A binder for this site on the carrier domain-containing protein from unclassified Gammaproteobacteria has to reconcile several kinds of chemistry. An aspartate-rich loop lies beside a helix with exposed hydrophobic side chains, while a neighbouring stretch presents lysine, arginine and histidine. An antibody Fv must cover the nonpolar surface without burying either kind of charge unpartnered. All structures and binding effects described here were computed, not measured.

Target sequence: MKIEELINLVNATLPEEITISAETDLVDDLGFDSLKYIDLVVMLENEYGIIIAEEKLSKIRTIKHLHEACLELA

Starting Fv: VH: QVQLVESGGGVVQPGRSLRLSCASSGFTIGDRGMHWVRQPPGKGLEWVAFITKDSRNKYYSDSVKGRFTISRDNSKNTVYLQMNSLRAEDTALYYCARYDFDSETGDEETYWGQGTLVTVSS VL: EIVLTQSPSSLSASVQDRVTITCRASQVIFSNLAWFQQKPGKAPKLLIYAADDLQSGVPSRFRGSGSGTDFTLTISSLQPEDFATYYCQQDLGADKTFGGGTKVDIK

A model of the two together, with the target as the first chain:
């Protein structure tokens, strides 16, 4: 998964399209609440077969963190 | 070195309004989303509200939706809580809070003010 | 809204006792749980984040564990300064809801 694909996926969850970069914070910039965060994790699994380990999810704040976690398969 | 100071609390009658302020020092408030958390006397902590860095998104607990409005003025390093239609159950010590995350280490920190007391009574 | 249920609401213990406090989330929050300590007249203090990561300066007798919906805070040997109220908080997003708290009193 390329970072641009991840950015598009995240933008699809927002009420309006906004500029997202690798440094964008899911909560402080984008305002993810707990339900939206869960929906994103579920979508990654359903659409891309990506399962992020629970211990890594607690360390994800930015798009870059999320993308790096998506690349760590196995 | 981040310091948060709440103000604007007081005693008011039900149905009235108050505006709380949270002044920040020790660098830039605009670097984080900001929260309000309250604690009724002798009771537990209750998350109240959140605002993103640029004020695009605001969230409220169900207990305050439609009555409270969070806002910020980043040029003044200040966050506000406008509390309308106050009720006795809104009586609490109100904290503003900031949750910091170090993207390199994954370490977390939280910063809280001392709180400002709001008492709603007849 | 995610509800956190803490158990017990209060307990009495002696110095050097092992204390265990539990927190259950109404839905899966992965490992996005924090534990706070609060003493009377003070703001809460972060002890543990990410379920089991100890905050800098917090004594190693504090340990967090769990994931998913069931989480535990353990104090392996209670000290006089540990008599306080403890709160869990879910940290999955902006809506950082708290558990009801556990008051730890001296026996």
């Amino acid at each position: 998964m390329k970072i641009e694909e991840l950015i598009n996926l995240v933008n699809a969850t927002l009420p309006e399209e906004i500029t997202i970069s690798a440094e964008t914070d899911l909560v402080d910039d984008l305002g993810f609440d707990s339900l939206k965060y869960i929906d994103l994790v579920v979508m990654l699994e359903n659409e891309y077969g990506i399962i992020i380990a629970e211990e890594k999810l607690s360390k994800i704040r930015t798009i870059k963190h999320l993308h790096e976690a998506c690349l760590e398969l196995a | 070195q981040v310091q948060l100071v709440e103000s604007g609390g007081g005693v008011v009658q039900p149905g009235r309004s108050l505006r709380l302020s949270c002044a920040s020092s020790g660098f830039t408030i605009g670097d984080r989303g900001m929260h309000w958390v309250r604690q009724p006397p002798g009771k537990g902590l209750e998350w109240v509200a959140f605002i993103t860095k640029d004020s695009r998104n605001k969230y409220y607990s169900d207990s305050v939706k439609g009555r409270f409005t969070i806002s910020r003025d980043n040029s003044k390093n200040t966050v506000y809580l406008q509390m309308n239609s106050l009720r006795a159950e809104d009586t609490a010590l109100y904290y503003c809070a900031r949750y910091d995350f170090d993207s390199e280490t994954g370490d977390e920190e939280t910063y809280w003010g001392q709180g400002t007391l709001v008492t709603v009574s007849s | 809204e995610i509800v956190l249920t803490q158990s017990p609401s209060s307990l009495s213990a002696s110095v050097q006792d092992r204390v265990t406090i539990t927190c259950r989330a109404s839905q899966v929050i992965f490992s996005n749980l924090a534990w706070f300590q609060q003493k009377p007249g003070k703001a809460p203090k972060l002890l543990i984040y990410a379920a089991d990561d100890l905050q800098s300066g917090v004594p190693s007798r504090f340990r967090g564990s769990g994931s998913g919906t069931d989480f535990t805070l353990t104090i392996s040997s209670l000290q006089p300064e540990d008599f306080a109220t403890y709160y869990c908080q879910q940290d999955l997003g902006a809506d950082k809801t708290f558990g009801g708290g556990t008051k730890v009193d001296i026996k």

Numbering is sequential along each chain rather than by an antibody scheme. In the starting model, heavy CDR-H1 and CDR-H2 faced the target's acidic loop around Asp28, and CDR-H3 reached target Lys59, Arg61 and His65. The light chain covered the target helices carrying Ser34 to Val41 and Glu54 to Ser58.

The first candidate, heavy F50R + F101H, ranked far worse than the start. Heavy Phe50 in CDR-H2 had rested against target Val27, and heavy Phe101 in CDR-H3 against target Lys59, Arg61 and His65. The variant could not be placed reliably on the target. Replacing nonpolar rings with more polar side chains may have undermined that packing, but the effects of the two changes could not be separated.

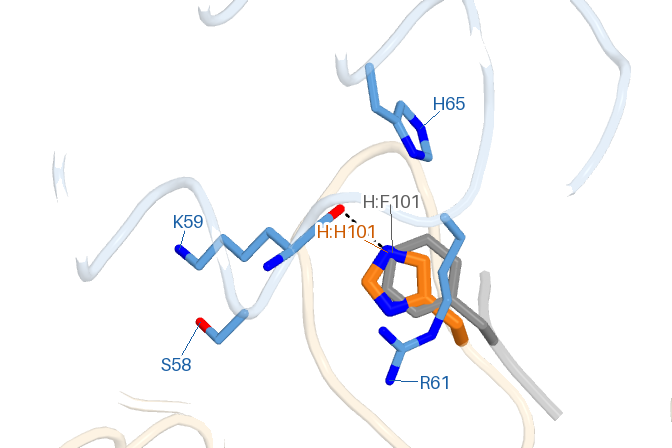
Heavy F101H is shown near target Ser58, Lys59, Arg61 and His65, with the old side chain gray, the new one orange and the target residues blue. In every panel, a dashed line is a polar contact in that particular model; the text follows the consensus of the predictions, so the two can differ.

Light F30Y + A50Y outperformed the start in silico. In CDR-L1, light Tyr30 kept the phenylalanine's contacts with target Glu54 and Leu57 but lay against Tyr37 instead of Val41. In CDR-L2, light Ala50 had scarcely reached target Ser58 and Lys59, whereas tyrosine packed against both. A ring with a hydroxyl plausibly suits such partly polar surfaces, although neither change was tested alone. The gain came despite the loss of salt bridges from heavy Glu108 and light Asp91 to target Arg61. Both changes were carried forward in the best design so far.

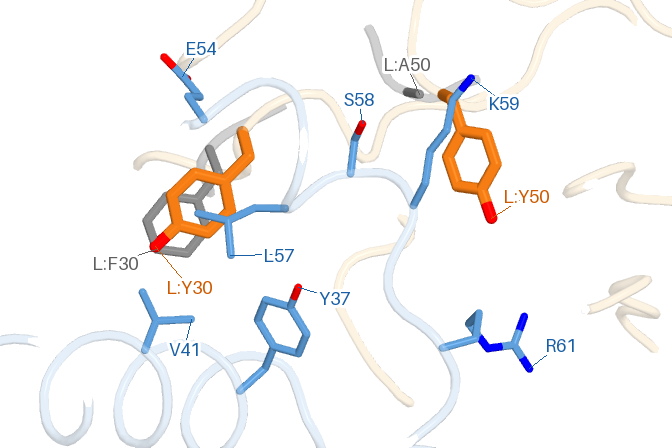
Light F30Y + A50Y is shown with target Tyr37, Val41, Glu54, Leu57, Ser58, Lys59 and Arg61.

With heavy R56V, the modelled interface deteriorated sharply. In the best design so far, heavy Arg56 in CDR-H2 formed a salt bridge with target Glu16. Valine has neither the charge nor the reach for this, and its branching might also disturb the loop. The variant had no dependable pose to distinguish these explanations.

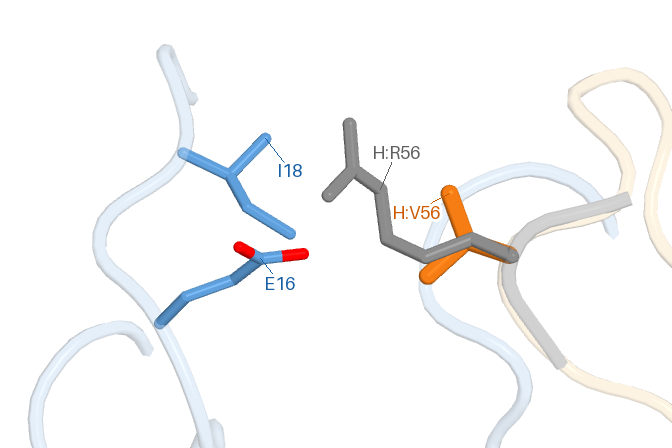
Heavy R56V is laid onto the earlier design's pose, beside target Glu16 and Ile18.

Light D53Q was computed to be strongly unfavorable. Light Asp53 in CDR-L2 had paired with target Lys59, and after the change the Fv's placement became uncertain. Glutamine can form hydrogen bonds but is neutral and longer, which suggests that the short, charged side chain mattered here.

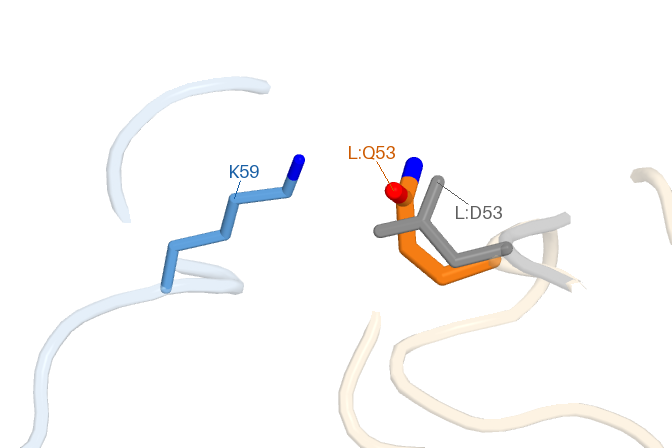
Light D53Q is superimposed on the earlier design's pose near target Lys59.

The candidate carrying light S31L ranked about level with the best design so far. Light Ser31 in CDR-L1 had only grazed target Ser58. Leucine instead lay against target Glu54 and Glu55, and light Tyr50 gained a hydrogen bond to the backbone of target Ser58. A nonpolar side chain among carboxylates may cost as much in desolvation as it returns in packing. Serine was retained.

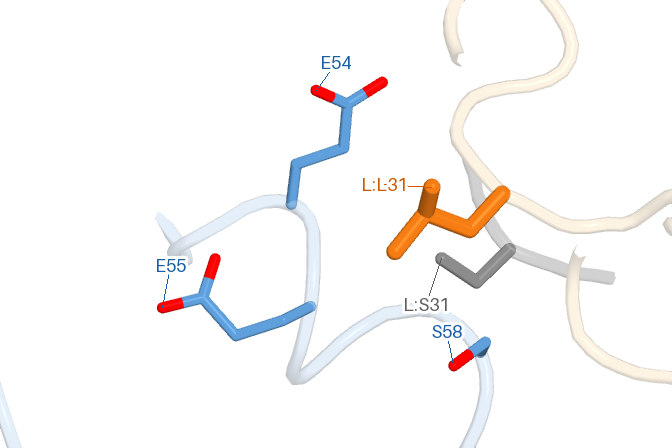
Light S31L appears with target Glu54, Glu55 and Ser58.

Heavy F50K + light D53Y underperformed by a wide margin in silico. The changes removed the CDR-H2 ring that covered target Val27 and the CDR-L2 carboxylate that paired with target Lys59, and no reliable complex emerged. Either loss could have been responsible. Both candidates that put a positive charge at heavy position 50 fared poorly, but each carried a second change.

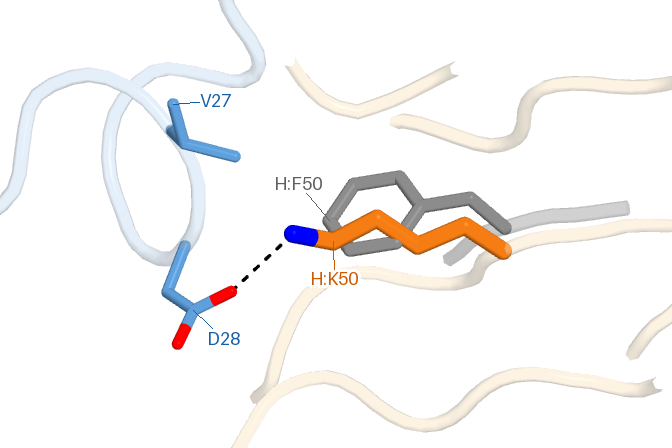
Heavy F50K is shown beside target Val27 and Asp28.

Heavy R32K + R56T ranked far below the best design so far. Heavy Arg32 in CDR-H1 had formed salt bridges with target Asp25 and Asp28, while sitting near the like charge of target Arg61, and heavy Arg56 had paired with target Glu16. The new contacts could not be assigned with confidence. Lysine keeps the charge but lacks arginine's broad hydrogen-bonding group. Still, given the earlier valine result, the change at heavy position 56 might alone have been enough.

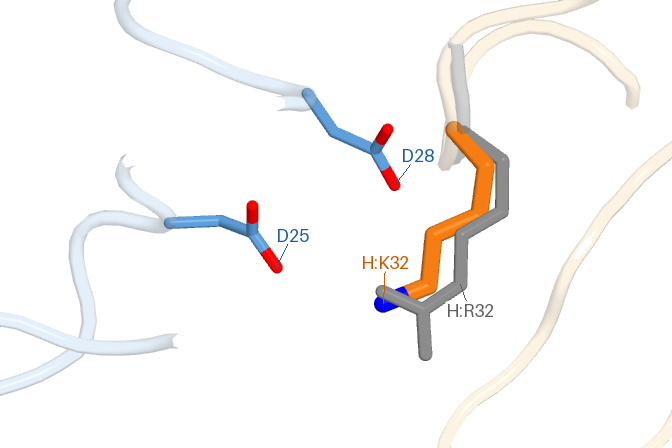
Heavy R32K is laid onto the earlier design's pose, with target Asp25 and Asp28.

For light V28Y + A94R, the computed effect was strongly unfavorable. Light Val28 in CDR-L1 had made only glancing contact with target Ile38 and Glu54, while light Ala94 in CDR-L3 shared a backbone hydrogen bond with target Phe32. Such a close main-chain approach may leave little room for arginine. With no trustworthy pose, however, the tyrosine could not be ruled out as the cause.

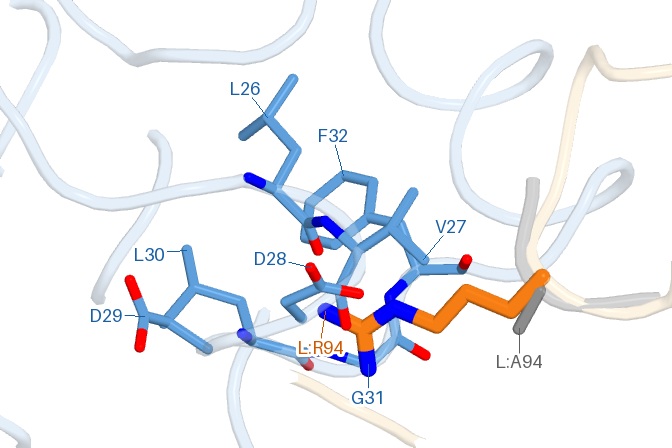
Light A94R is overlaid on the earlier design's pose alongside target Leu26 through Phe32.

Light S31G left the ranking essentially unchanged. Glycine, like serine, merely brushed target Ser58, and neighbouring light Asn32 gained a hydrogen bond to the backbone of target Leu57. Since both enlarging and removing this side chain were neutral, it probably contributed little. The change was not kept.

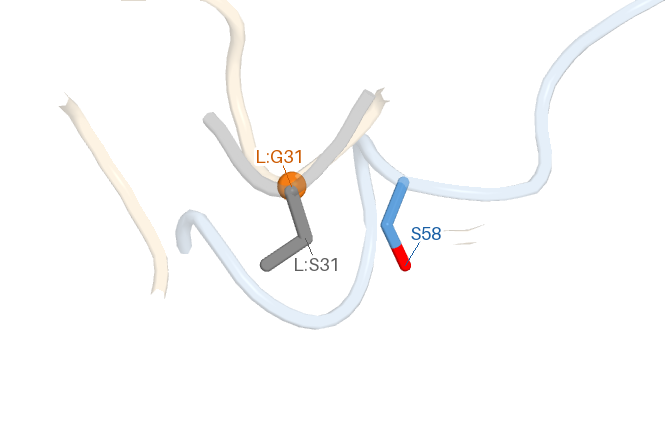
Light S31G is shown next to target Ser58.

Light Y50K performed about as well in silico as the best design so far. Where tyrosine had covered target Ser58 and Lys59, lysine lay along Ser58 and hydrogen-bonded to its backbone. The polar contact may have compensated for the lost packing, so an aromatic ring did not appear essential at this CDR-L2 position. Tyrosine stayed.

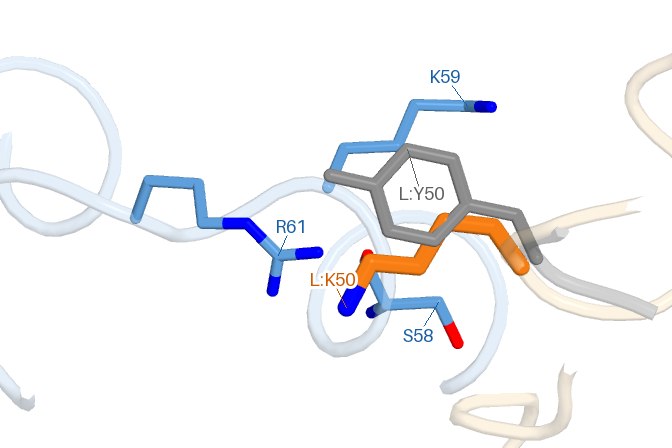
Light Y50K appears with target Ser58, Lys59 and Arg61.

Heavy E108L was computed to be roughly neutral. In the best design so far, heavy Glu108 in CDR-H3 was only just in contact with target Arg61, and leucine made no consistent target contact. With the original salt bridge already absent from that model, there was apparently little to lose. Glutamate was retained.

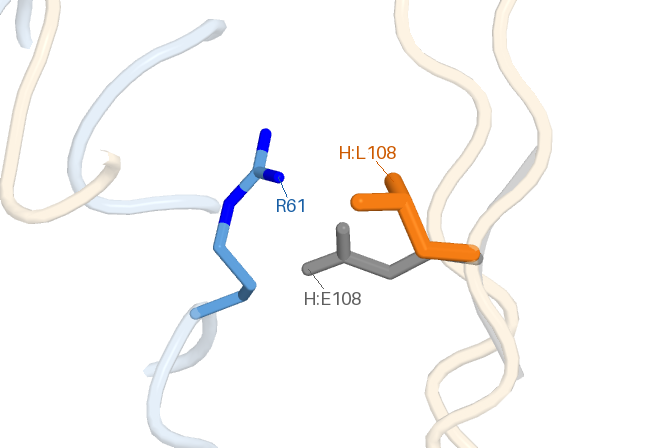
Heavy E108L is shown with target Arg61.

With light L92G, the design ranked worse. Light Leu92 in CDR-L3 had nestled against target Ser34, Tyr37 and Ile38, whereas glycine hardly reached the first two. Light Ile2 in the framework also lost its contact with target Ser34, and light Tyr30 exchanged target Glu54 for Val41. Removing the leucine probably left this partly hydrophobic helix face poorly covered and let nearby packing shift.

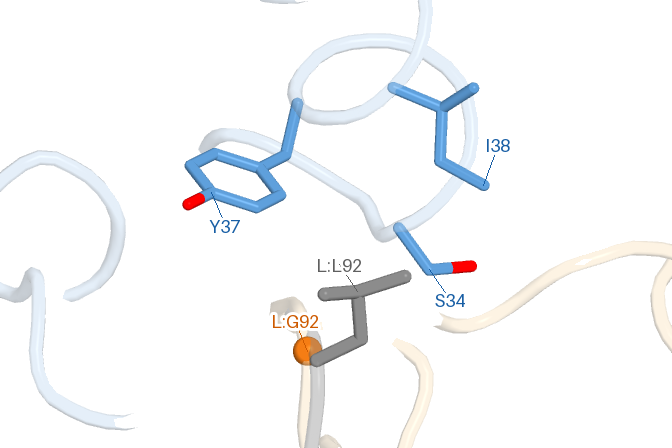
Light L92G is shown against target Ser34, Tyr37 and Ile38.

Light D95Q made the modelled interface deteriorate greatly. Light Asp95 in CDR-L3 had fitted against target Asp33 and Ser34, hydrogen-bonding to both the backbone and the side chain of the serine. A short carboxylate is well suited to the start of a helix, where backbone NH groups lack partners. The longer, neutral glutamine may have been unable to reproduce this arrangement, though its position could not be established.

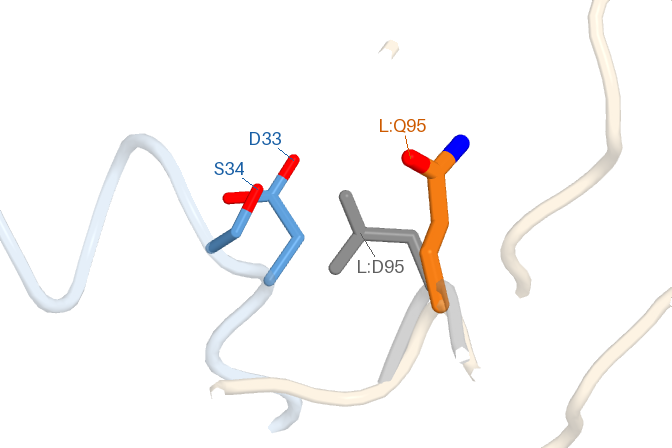
Light D95Q is placed on the earlier design's pose beside target Asp33 and Ser34.

Heavy G106D ranked better than the best design so far. Heavy Gly106 in CDR-H3 had made a backbone hydrogen bond to target Lys59 at the start, but by this stage had no persistent target contact. Aspartate only skimmed target His65, so direct contacts did not explain the gain. It may have restricted the loop's flexibility or complemented the nearby basic residues. The change was carried forward.

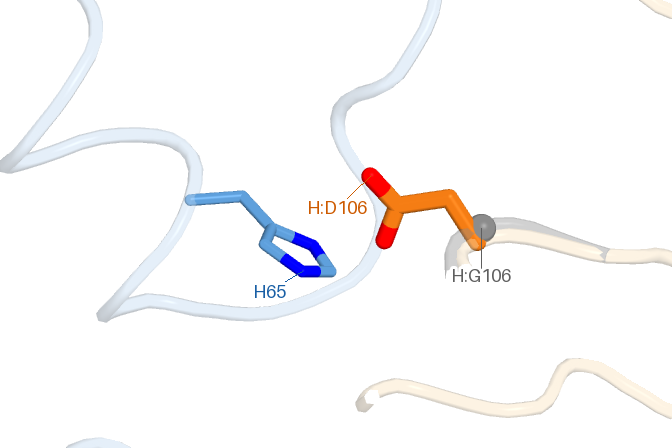
Heavy G106D is shown near target His65.

Light D95N ranked far worse than this updated design. Asparagine preserved the hydrogen bonds to the backbone and side chain of target Ser34 but lost the packing against Asp33 and Ser34, and light Tyr30 lost contact with target Tyr37. Removing a negative charge close to target Asp33 might have been expected to help. Yet both amides fared badly, suggesting that the carboxylate's interaction with the start of the helix outweighed that repulsion.

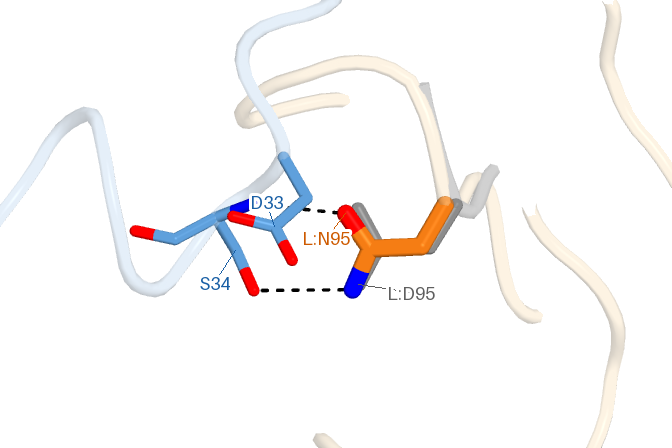
Light D95N appears beside target Asp33 and Ser34.

Heavy G33A was computed to be unfavorable. The backbone of heavy Gly33 in CDR-H1 had hydrogen-bonded to target Asp28, and alanine replaced that bond with simple packing. Heavy Thr52 also lost contact with target Asp28, while light Ser31 and Asn32 lost their interactions with target Ser58. Even a methyl group seemed enough to obstruct the close approach and disturb both chains.

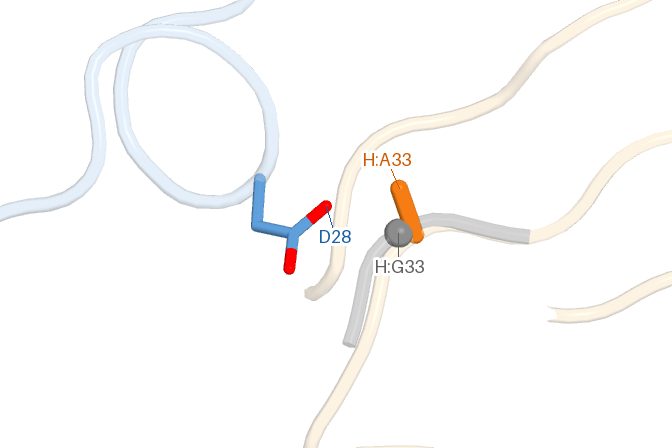
Heavy G33A is shown with target Asp28.

The candidate with heavy D106N + E108W underperformed in silico. Heavy Asn106 remained at the fringe of target His65, as aspartate had been. Heavy Glu108, however, had regained its salt bridge to target Arg61 in the best design so far, and tryptophan offered only packing in its place. Light Lys96 also came close to that arginine's like charge. Removing two acidic CDR-H3 residues near a basic patch plausibly caused the decline, though neither could be singled out.

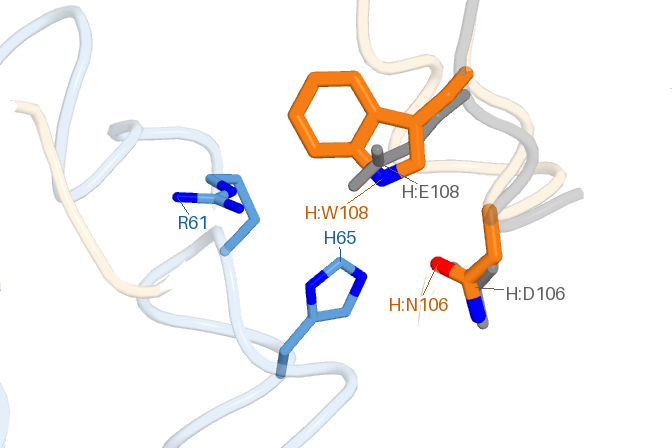
Heavy D106N + E108W is shown with target Arg61 and His65.

With heavy Y59K, the modelled interface improved. Heavy Tyr59 in CDR-H2 had lain against target Gly31 and Asp33 and hydrogen-bonded to the Gly31 backbone. Lysine gave up the glycine contacts but kept the packing against target Asp33 and added a salt bridge to it. Pairing that charge apparently outweighed the losses, which included the contact of heavy Arg56 with target Ile18. The change was kept.

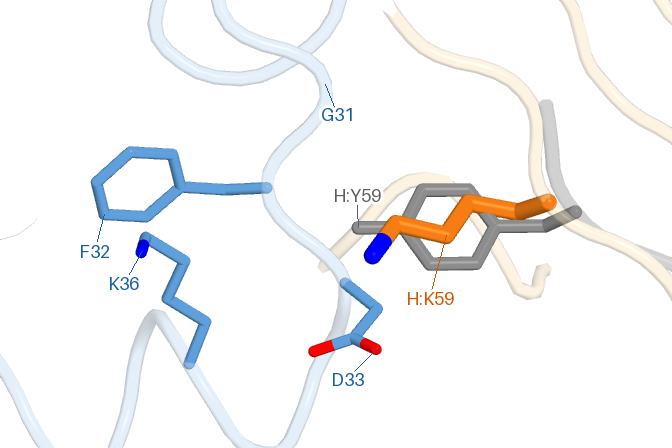
Heavy Y59K is shown among target Gly31, Phe32, Asp33 and Lys36.

The best design overall combined light F30Y + A50Y with heavy Y59K + G106D. It ranked far better than the start, and its interface was predicted with confidence.

Final Fv: VH: QVQLVESGGGVVQPGRSLRLSCASSGFTIGDRGMHWVRQPPGKGLEWVAFITKDSRNKKYSDSVKGRFTISRDNSKNTVYLQMNSLRAEDTALYYCARYDFDSETDDEETYWGQGTLVTVSS VL: EIVLTQSPSSLSASVQDRVTITCRASQVIYSNLAWFQQKPGKAPKLLIYYADDLQSGVPSRFRGSGSGTDFTLTISSLQPEDFATYYCQQDLGADKTFGGGTKVDIK

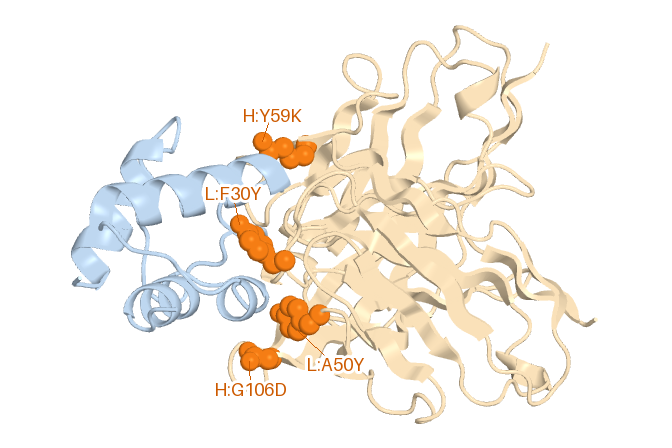
The whole final complex is shown with the target pale blue, the binder pale orange and the side chains that differ from the start as orange spheres.

For this target, the predictions favored matching charge locally. The acidic loop was best met by basic side chains, with heavy Arg32, Lys53 and Lys59 facing target Asp28, Asp29 and Asp33, respectively. The basic patch favored acidic partners, most clearly light Asp53 opposite target Lys59. Heavy Asp106 helped without a clear contact, and heavy Glu108 paired with target Arg61 but was replaceable when that bridge was absent. At target Ser34, the models preferred light Asp95 to either amide.

Between these polar anchors, the predictions favored hydrophobic or aromatic cover from light Leu92 and Tyr30, and probably heavy Phe50 and Phe101, although those aromatics were changed only in pairs. Close backbone contacts appeared to suit small residues, namely heavy Gly33 and, less certainly, light Ala94. Light positions 31 and 50 tolerated the alternatives tried. The models argued against neutralizing light Asp53 or Asp95, stripping away the packing side chains, crowding the backbone contacts, or replacing heavy Arg56 with a short branched residue, even though that arginine's contacts varied between models.